# Mutating a nanobody against a Pseudomonadaceae XRE-family regulator

The starting design is a 118-residue nanobody modelled against a Pseudomonadaceae transcriptional regulator containing an XRE-family helix-turn-helix domain. All structures and binding effects here are computed, not measured.

Target sequence: MDLKQAFGVALRQLRNKRNLSQEDFSDISSRTYMSSLERGLKSPTIDKIQQISDVLEIHPVSIMVATYLAGNPGTTIEALFERVESDLDVVDC

Starting nanobody: EVQLQASGGGLVQPGGSLRLSCAASGITVSSYIVSWYRQAPGKQREVVATILDDGFPVYQDSVEGRFTISRDMAKNTVYLQMNSLKPEDTAVYFCNAHVIFSSREAYWGQGTQVTVSS

Modelled complex:
């Protein structure tokens, strides 16, 4: 699935695990916009990702990890973070 | 033992319809995210349609409006209704079941061939 679809899948999963409705995000986004995100029709800004993570009470990086895991079945959190650690070592200049 | 059995493929003319079935054993389909993938010769495997554990469907743009993913909880089976089939839909179709937050629960079925030609 593409990145927008993977984000939408991850967002819906995280929202459901928190027992939140799309209306529980009304202070930061319309119900229509939240629905569009979950359907994979919109790309959120970095600021929107932060606002969403605040409502979910998780770190914004956790949303992005869930997004990547949704798009790549069989990938592990451990393998993903091993790659992230390697990347950050290589580009620390 | 977890098994996903994909069936329902065949040869059909352009504009025709097929319904694929993914029958699961060893898991309950409503506890997983279930996807249909396809792979055409010489191409990478791609996701076509996904049904989330709450029943919410997601579609690849090229099939939205033509394909419908659904499930029958009593039969523990996920379906892909494929209408208005085109030659570019020709591929081996696979079902997959996974859980985003568990690194080890990803299962693949054997493929079923769909061929769309005149």
């Amino acid at each position: 699935m593409d990145l927008k679809q993977a984000f939408g899948v991850a967002l819906r999963q995280l929202r459901n695990k928190r027992n939140l409705s799309q209306e529980d995000f009304s202070d930061i986004s319309s119900r229509t916009y939240m629905s569009s995100l979950e359907r994979g029709l919109k790309s959120p800004t970095i600021d929107k990702i932060q606002q969403i993570s605040d409502v979910l009470e998780i770190h914004p990086v956790s949303i992005m990890v869930a997004t990547y895991l949704a798009g790549n079945p069989g990938t592990t959190i451990e393998a993903l973070f091993e790659r992230v650690e390697s990347d950050l070592d290589v580009v620390d200049c | 033992e977890v098994q996903l059995q994909a069936s329902g493929g065949g040869l059909v003319q352009p504009g025709g319809s097929l319904r694929l079935s993914c029958a699961a054993s060893g898991i309950t389909v409503s506890s997983y995210i279930v996807s249909w993938y396809r792979q055409a010769p010489g191409k990478q495997r791609e996701v076509v349609a996904t049904i989330l554990d709450d029943g919410f469907p997601v579609y690849q743009d090229s099939v939205e409006g033509r394909f419908t993913i659904s499930r029958d909880m009593a039969k523990n089976t996920v379906y892909l209704q494929m209408n208005s089939l085109k030659p570019e839909d020709t591929a081996v179709y696979f079902c997959n079941a996974h859980v985003i937050f568990s690194s080890r629960e990803a299962y693949w079925g054997q493929g079923t061939q769909v061929t769309v030609s005149s």

Numbering is sequential along each chain, with no antibody scheme applied. In CDR2, D54 forms a salt bridge with target R12, D53 hydrogen-bonds to target Q13, and F56 lies against target R12 and R39. CDR3 sets I100 and F101 against the target's helices. The baseline is the best design so far, and every mutation is in the nanobody.

## Y59F and F101V

Y59F with F101V is predicted to diminish binding. In CDR2, F59 keeps the backbone hydrogen bond to target Q5. The smaller V101 still reaches target L14 and K17 but loses Q13 and A66, and the nanobody's D53 loses its hydrogen bond. Reduced coverage of Q13 may explain the decline.

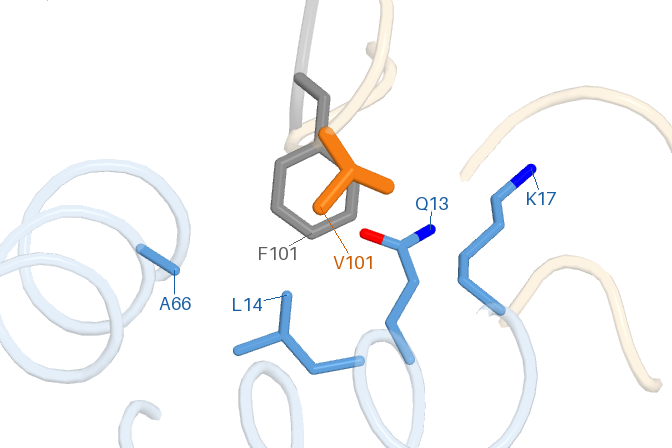
F101V beside target Q13, L14, K17 and A66, with the old side chain gray, the new one orange and target residues blue. These views use one predicted model apiece and draw its polar contacts as dashes; the text follows the consensus of the predictions, so the two can differ.

## T50R and N96H

The modelled interaction gets weaker with T50R and N96H. Both enlarge marginal contacts: R50 in CDR2 meets target M1 and hydrogen-bonds to the A70 backbone, while H96 in CDR3 rests on target P73. The nanobody's L52 loses target R12, however, so the added bulk may disturb existing packing.

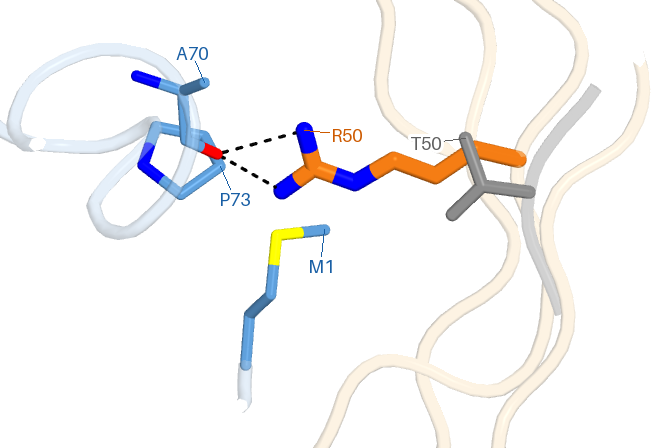
T50R with target M1, A70 and P73.

## D53H and F56R

With D53H and F56R, the nanobody is far less likely to bind, by the model. No reliable pose emerges. Arginine at 56 would bring positive charge to target R12 and R39, a plausible source of repulsion, while histidine replaces the hydrogen-bond partner of target Q13.

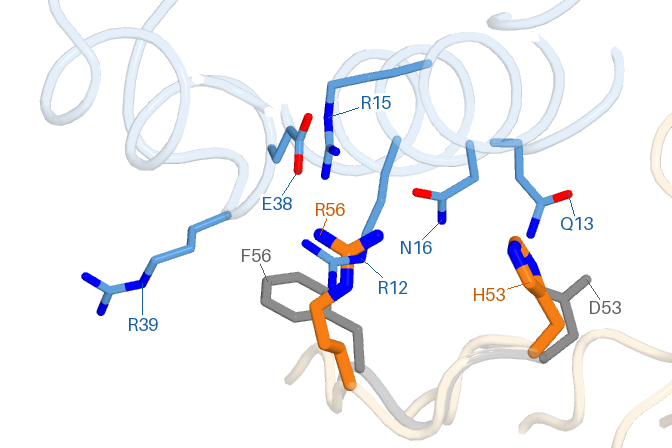
F56R and D53H laid onto the earlier pose, near target R12, Q13 and R39.

## V58L and S103G

V58L with S103G comes out ahead in the prediction and becomes the baseline. The longer leucine trades target Q5 for R39, possibly covering that side chain's nonpolar stretch. In CDR3, glycine gives up serine's contact with target T76 but may let the loop relax. Either could account for the gain.

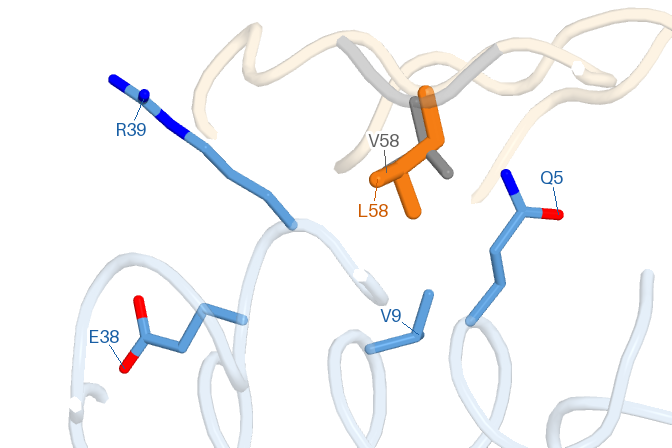
V58L among target Q5, V9, E38 and R39.

## F56G and L58F

F56G with L58F scores far below the baseline. F58 spreads from target R39 onto G8, V9 and E38, but G56 only grazes target R12 and leaves R39. A ring at 58 apparently cannot replace the one at 56.

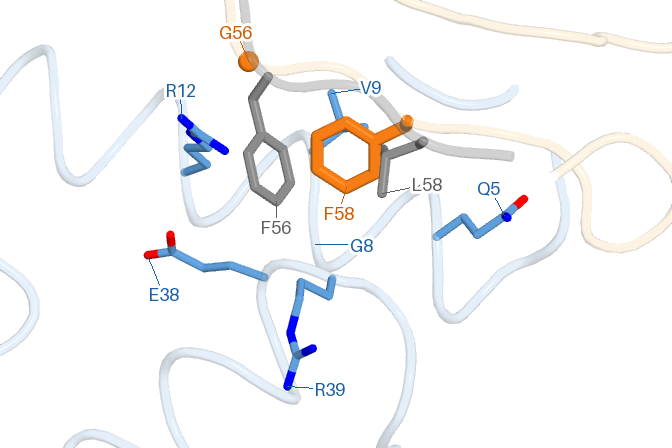
L58F and F56G with target G8, V9, R12, E38 and R39.

## I33L and D53K

Predicted binding diminishes with I33L and D53K. Residue 33, in CDR1, moves from target Q13 to V9, and K53 loses aspartate's hydrogen bond to Q13. The nanobody's F101 also leaves target K17. Lysine may be poorly suited to this arginine- and lysine-bearing helix.

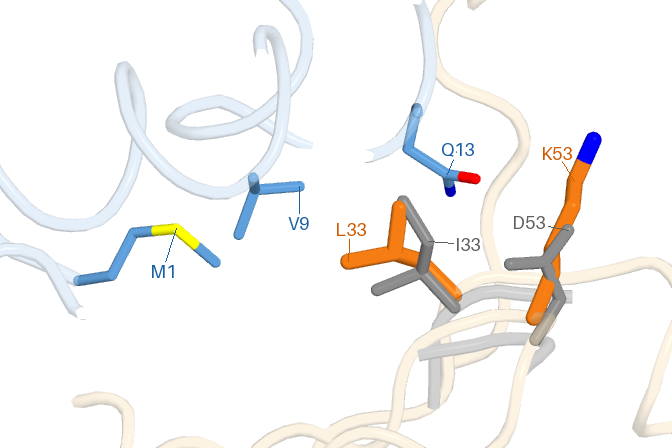
I33L and D53K near target V9 and Q13.

## D53W and L58K

D53W with L58K falls far behind in the prediction, and the model cannot place the nanobody reliably. Tryptophan may crowd target Q13, while lysine puts a positive charge where leucine met target R39.

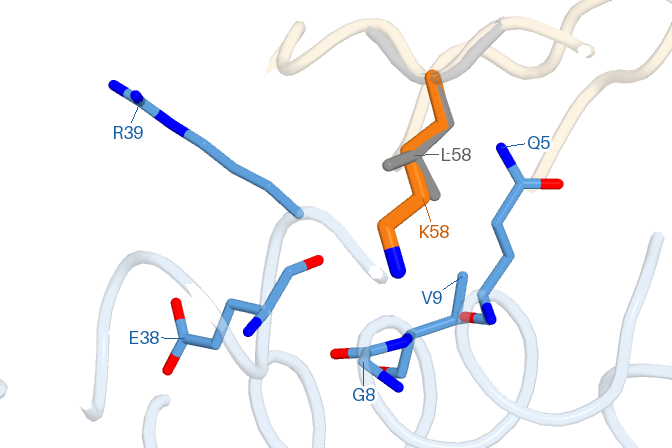
L58K laid onto the earlier pose, near target V9, E38 and R39.

## T50S and F101P

T50S and F101P make the modelled interaction weaker. Position 50 stays marginal at target M1. Proline replaces a ring lying on target Q13, L14 and K17 with faint contacts to K17 and A66, and may constrain CDR3. A new salt bridge from the nanobody's R104 to target E78 does not compensate.

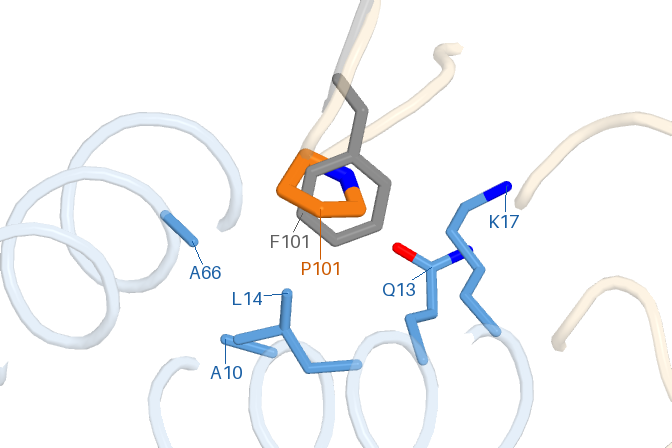
F101P facing target Q13, L14, K17 and A66.

## F56I and N96H

The variant carrying F56I and N96H is much less likely to bind, by the model, and has no dependable pose. N96H allowed a pose when paired with T50R, so suspicion falls on isoleucine, which lacks a flat face for target R12 and R39.

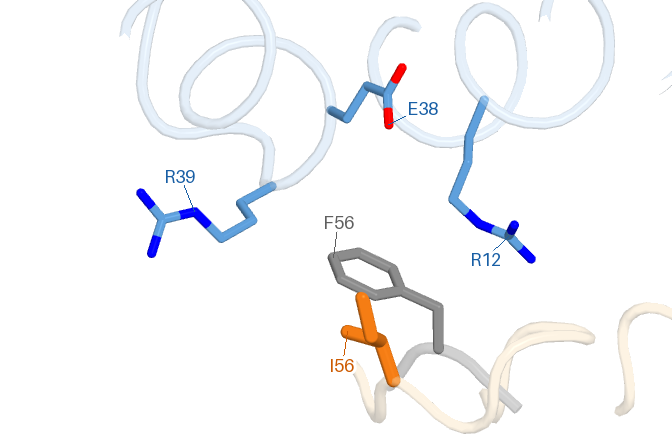
F56I beside target R12, E38 and R39.

## L52Y and Y59Q

L52Y with Y59Q is predicted to diminish binding sharply. Y52 keeps target V9, exchanges R12 for M1 and hydrogen-bonds to the A70 backbone, while Q59 loses target Q5. The pose shifts, perhaps to fit the tyrosine. Despite new contacts, including a salt bridge from D53 to target R12, F56 leaves that arginine and D54 loses target N16.

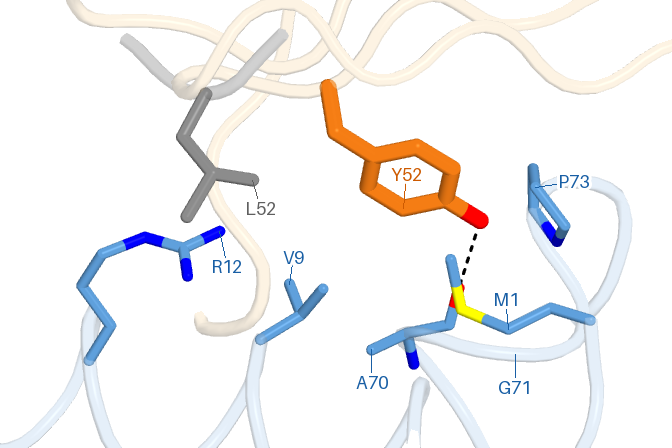
L52Y with target M1, V9, R12 and A70.

## I33N and L52W

I33N with L52W scores well below the baseline, by a large margin. The pose is unresolved. Tryptophan may be too large for leucine's place by target V9, and asparagine removes a nonpolar surface from target Q13.

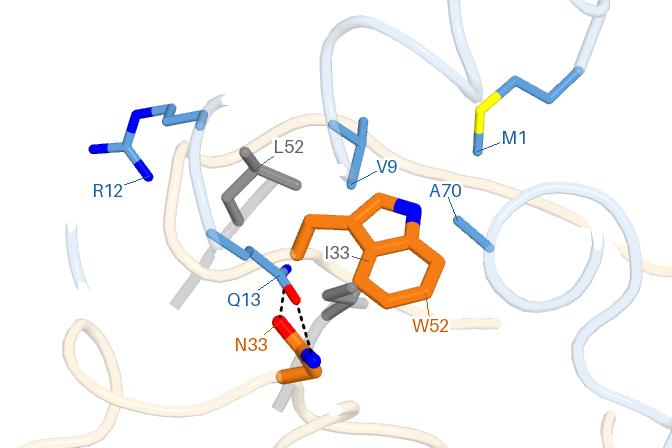
L52W and I33N near target V9, R12 and Q13.

## P57V and A106N

P57V and A106N are together predicted to boost binding, and both are kept. Position 57 in CDR2 has no stable target contact before or after, and 106 in CDR3 stays on target P73. Elsewhere, F56 gains target E38, H98 gains target A70, and R104 pairs with target E78, suggesting that the loops settle differently.

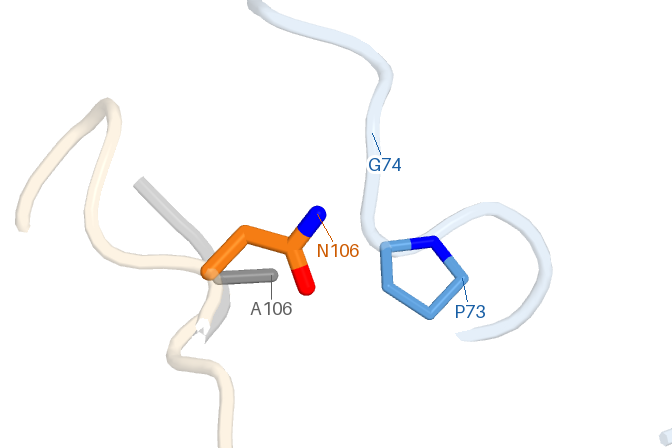
A106N next to target P73 and G74.

## F56G and I100L

The modelled interaction gets much weaker with F56G and I100L. L100 retains isoleucine's contacts with target Q13, L69 and A70, although neighbouring H98 loses A70. G56 abandons target E38 and R39 and scarcely reaches R12, making the missing ring the likelier cause.

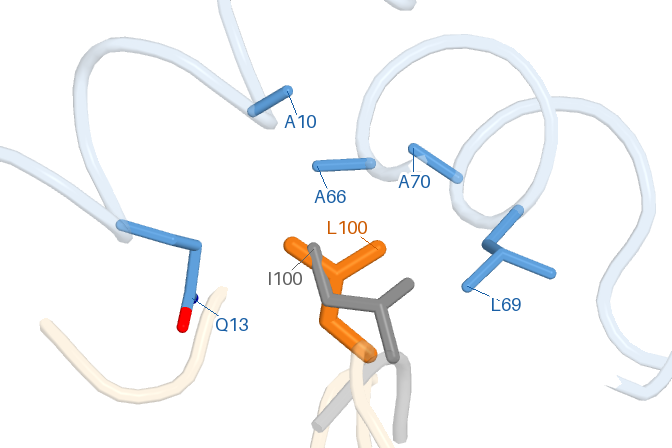
I100L against target Q13, L69 and A70.

## T50S and L58N

T50S with L58N comes out far behind in the prediction. S50 loses a faint contact with target M1. N58 leaves target R39 and hydrogen-bonds to Q5 and the backbones of Q5 and E38. Such bonds must displace water and may be worth less than leucine's packing.

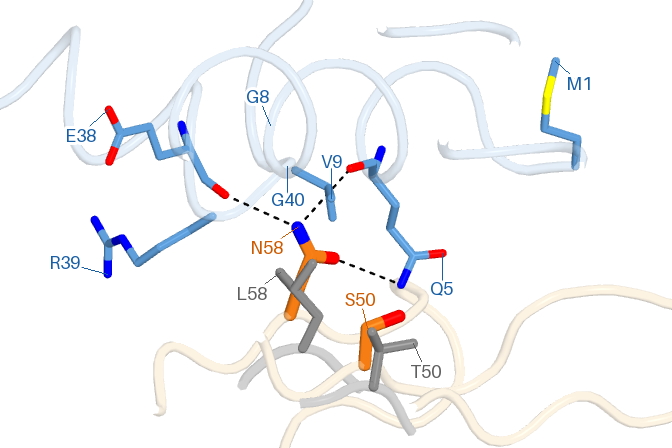
L58N and T50S with target M1, Q5, E38 and R39.

## D53G and F101L

D53G with F101L scores about level with the baseline, which stays in place. G53 loses the hydrogen bond to target Q13, and L101 leaves target Q13, L14 and K17 to brush L69 and I77. These losses do not explain the tie, but they suggest that neither original side chain is indispensable.

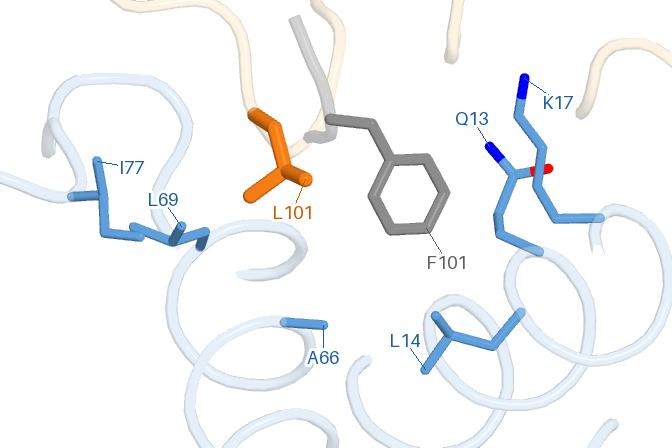
F101L among target Q13, L14, K17, L69 and I77.

## V99S and S102R

With V99S and S102R, the nanobody is more likely to bind, by the model, and this variant becomes the baseline. Neither CDR3 position holds a target contact before or after. H98 gains a hydrogen bond to the target A70 backbone, while I100 loses target Q13, F101 loses target L14, and the R104 salt bridge disappears. The benefit is presumably indirect.

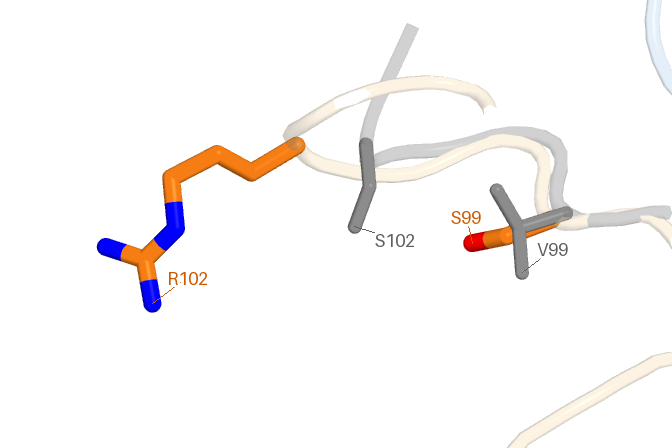
V99S and S102R, with no target residue close enough to draw.

## I33N and F56V

I33N with F56V is predicted to diminish binding greatly. N33 replaces packing with a hydrogen bond to target Q13, and V56 keeps target R12 but loses E38 and R39. CDR3 gains contacts, but L58 leaves target R39 and Y59 leaves target Q5, suggesting that the ring supports neighbouring CDR2 contacts.

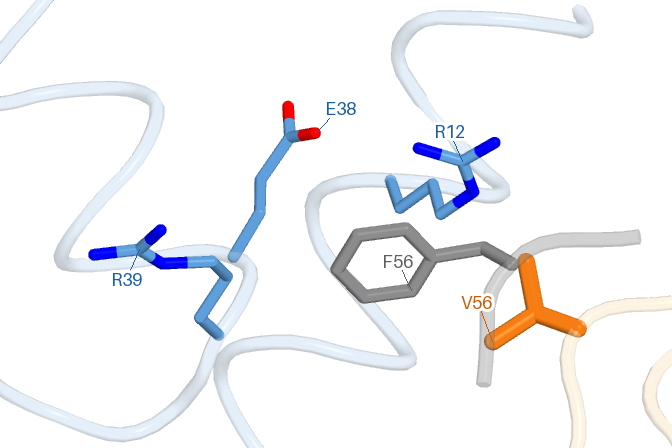
F56V beside target R12, E38 and R39.

## The final design

The best design carries P57V, V58L, V99S, S102R, S103G and A106N. It comes out far ahead of the start in the prediction, with a confidently modelled interface.

Final nanobody: EVQLQASGGGLVQPGGSLRLSCAASGITVSSYIVSWYRQAPGKQREVVATILDDGFVLYQDSVEGRFTISRDMAKNTVYLQMNSLKPEDTAVYFCNAHSIFRGRENYWGQGTQVTVSS

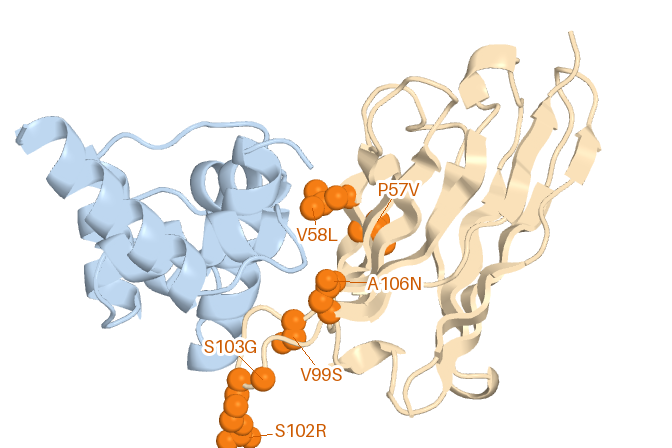
The final complex, with the target pale blue, the nanobody pale orange and the changed side chains as orange spheres.

## What the target wants

The predictions most consistently favor an aromatic F56 across target R12, E38 and R39. Every variant replacing it falls far behind, although each carries a second mutation. They also favor medium-sized nonpolar side chains around it: L58 on target R39, L52 on target V9 and I33 on target Q13. The acidic D54, never varied, pairs with target R12 and N16.

In CDR3, H98 and I100 cover the target's L69–A70 patch, and N96, H98 and N106 meet target P73. Positions 53 and 101 allow some latitude, since glycine and leucine are tolerated there together.

The predictions disfavor large aromatics at 52, bulky or positive residues at 53, positive charge facing target R12 and R39, and polar replacements at 33 or 58. Extra contacts alone do not ensure a predicted gain, and loop positions that never hold the target are worth exploring.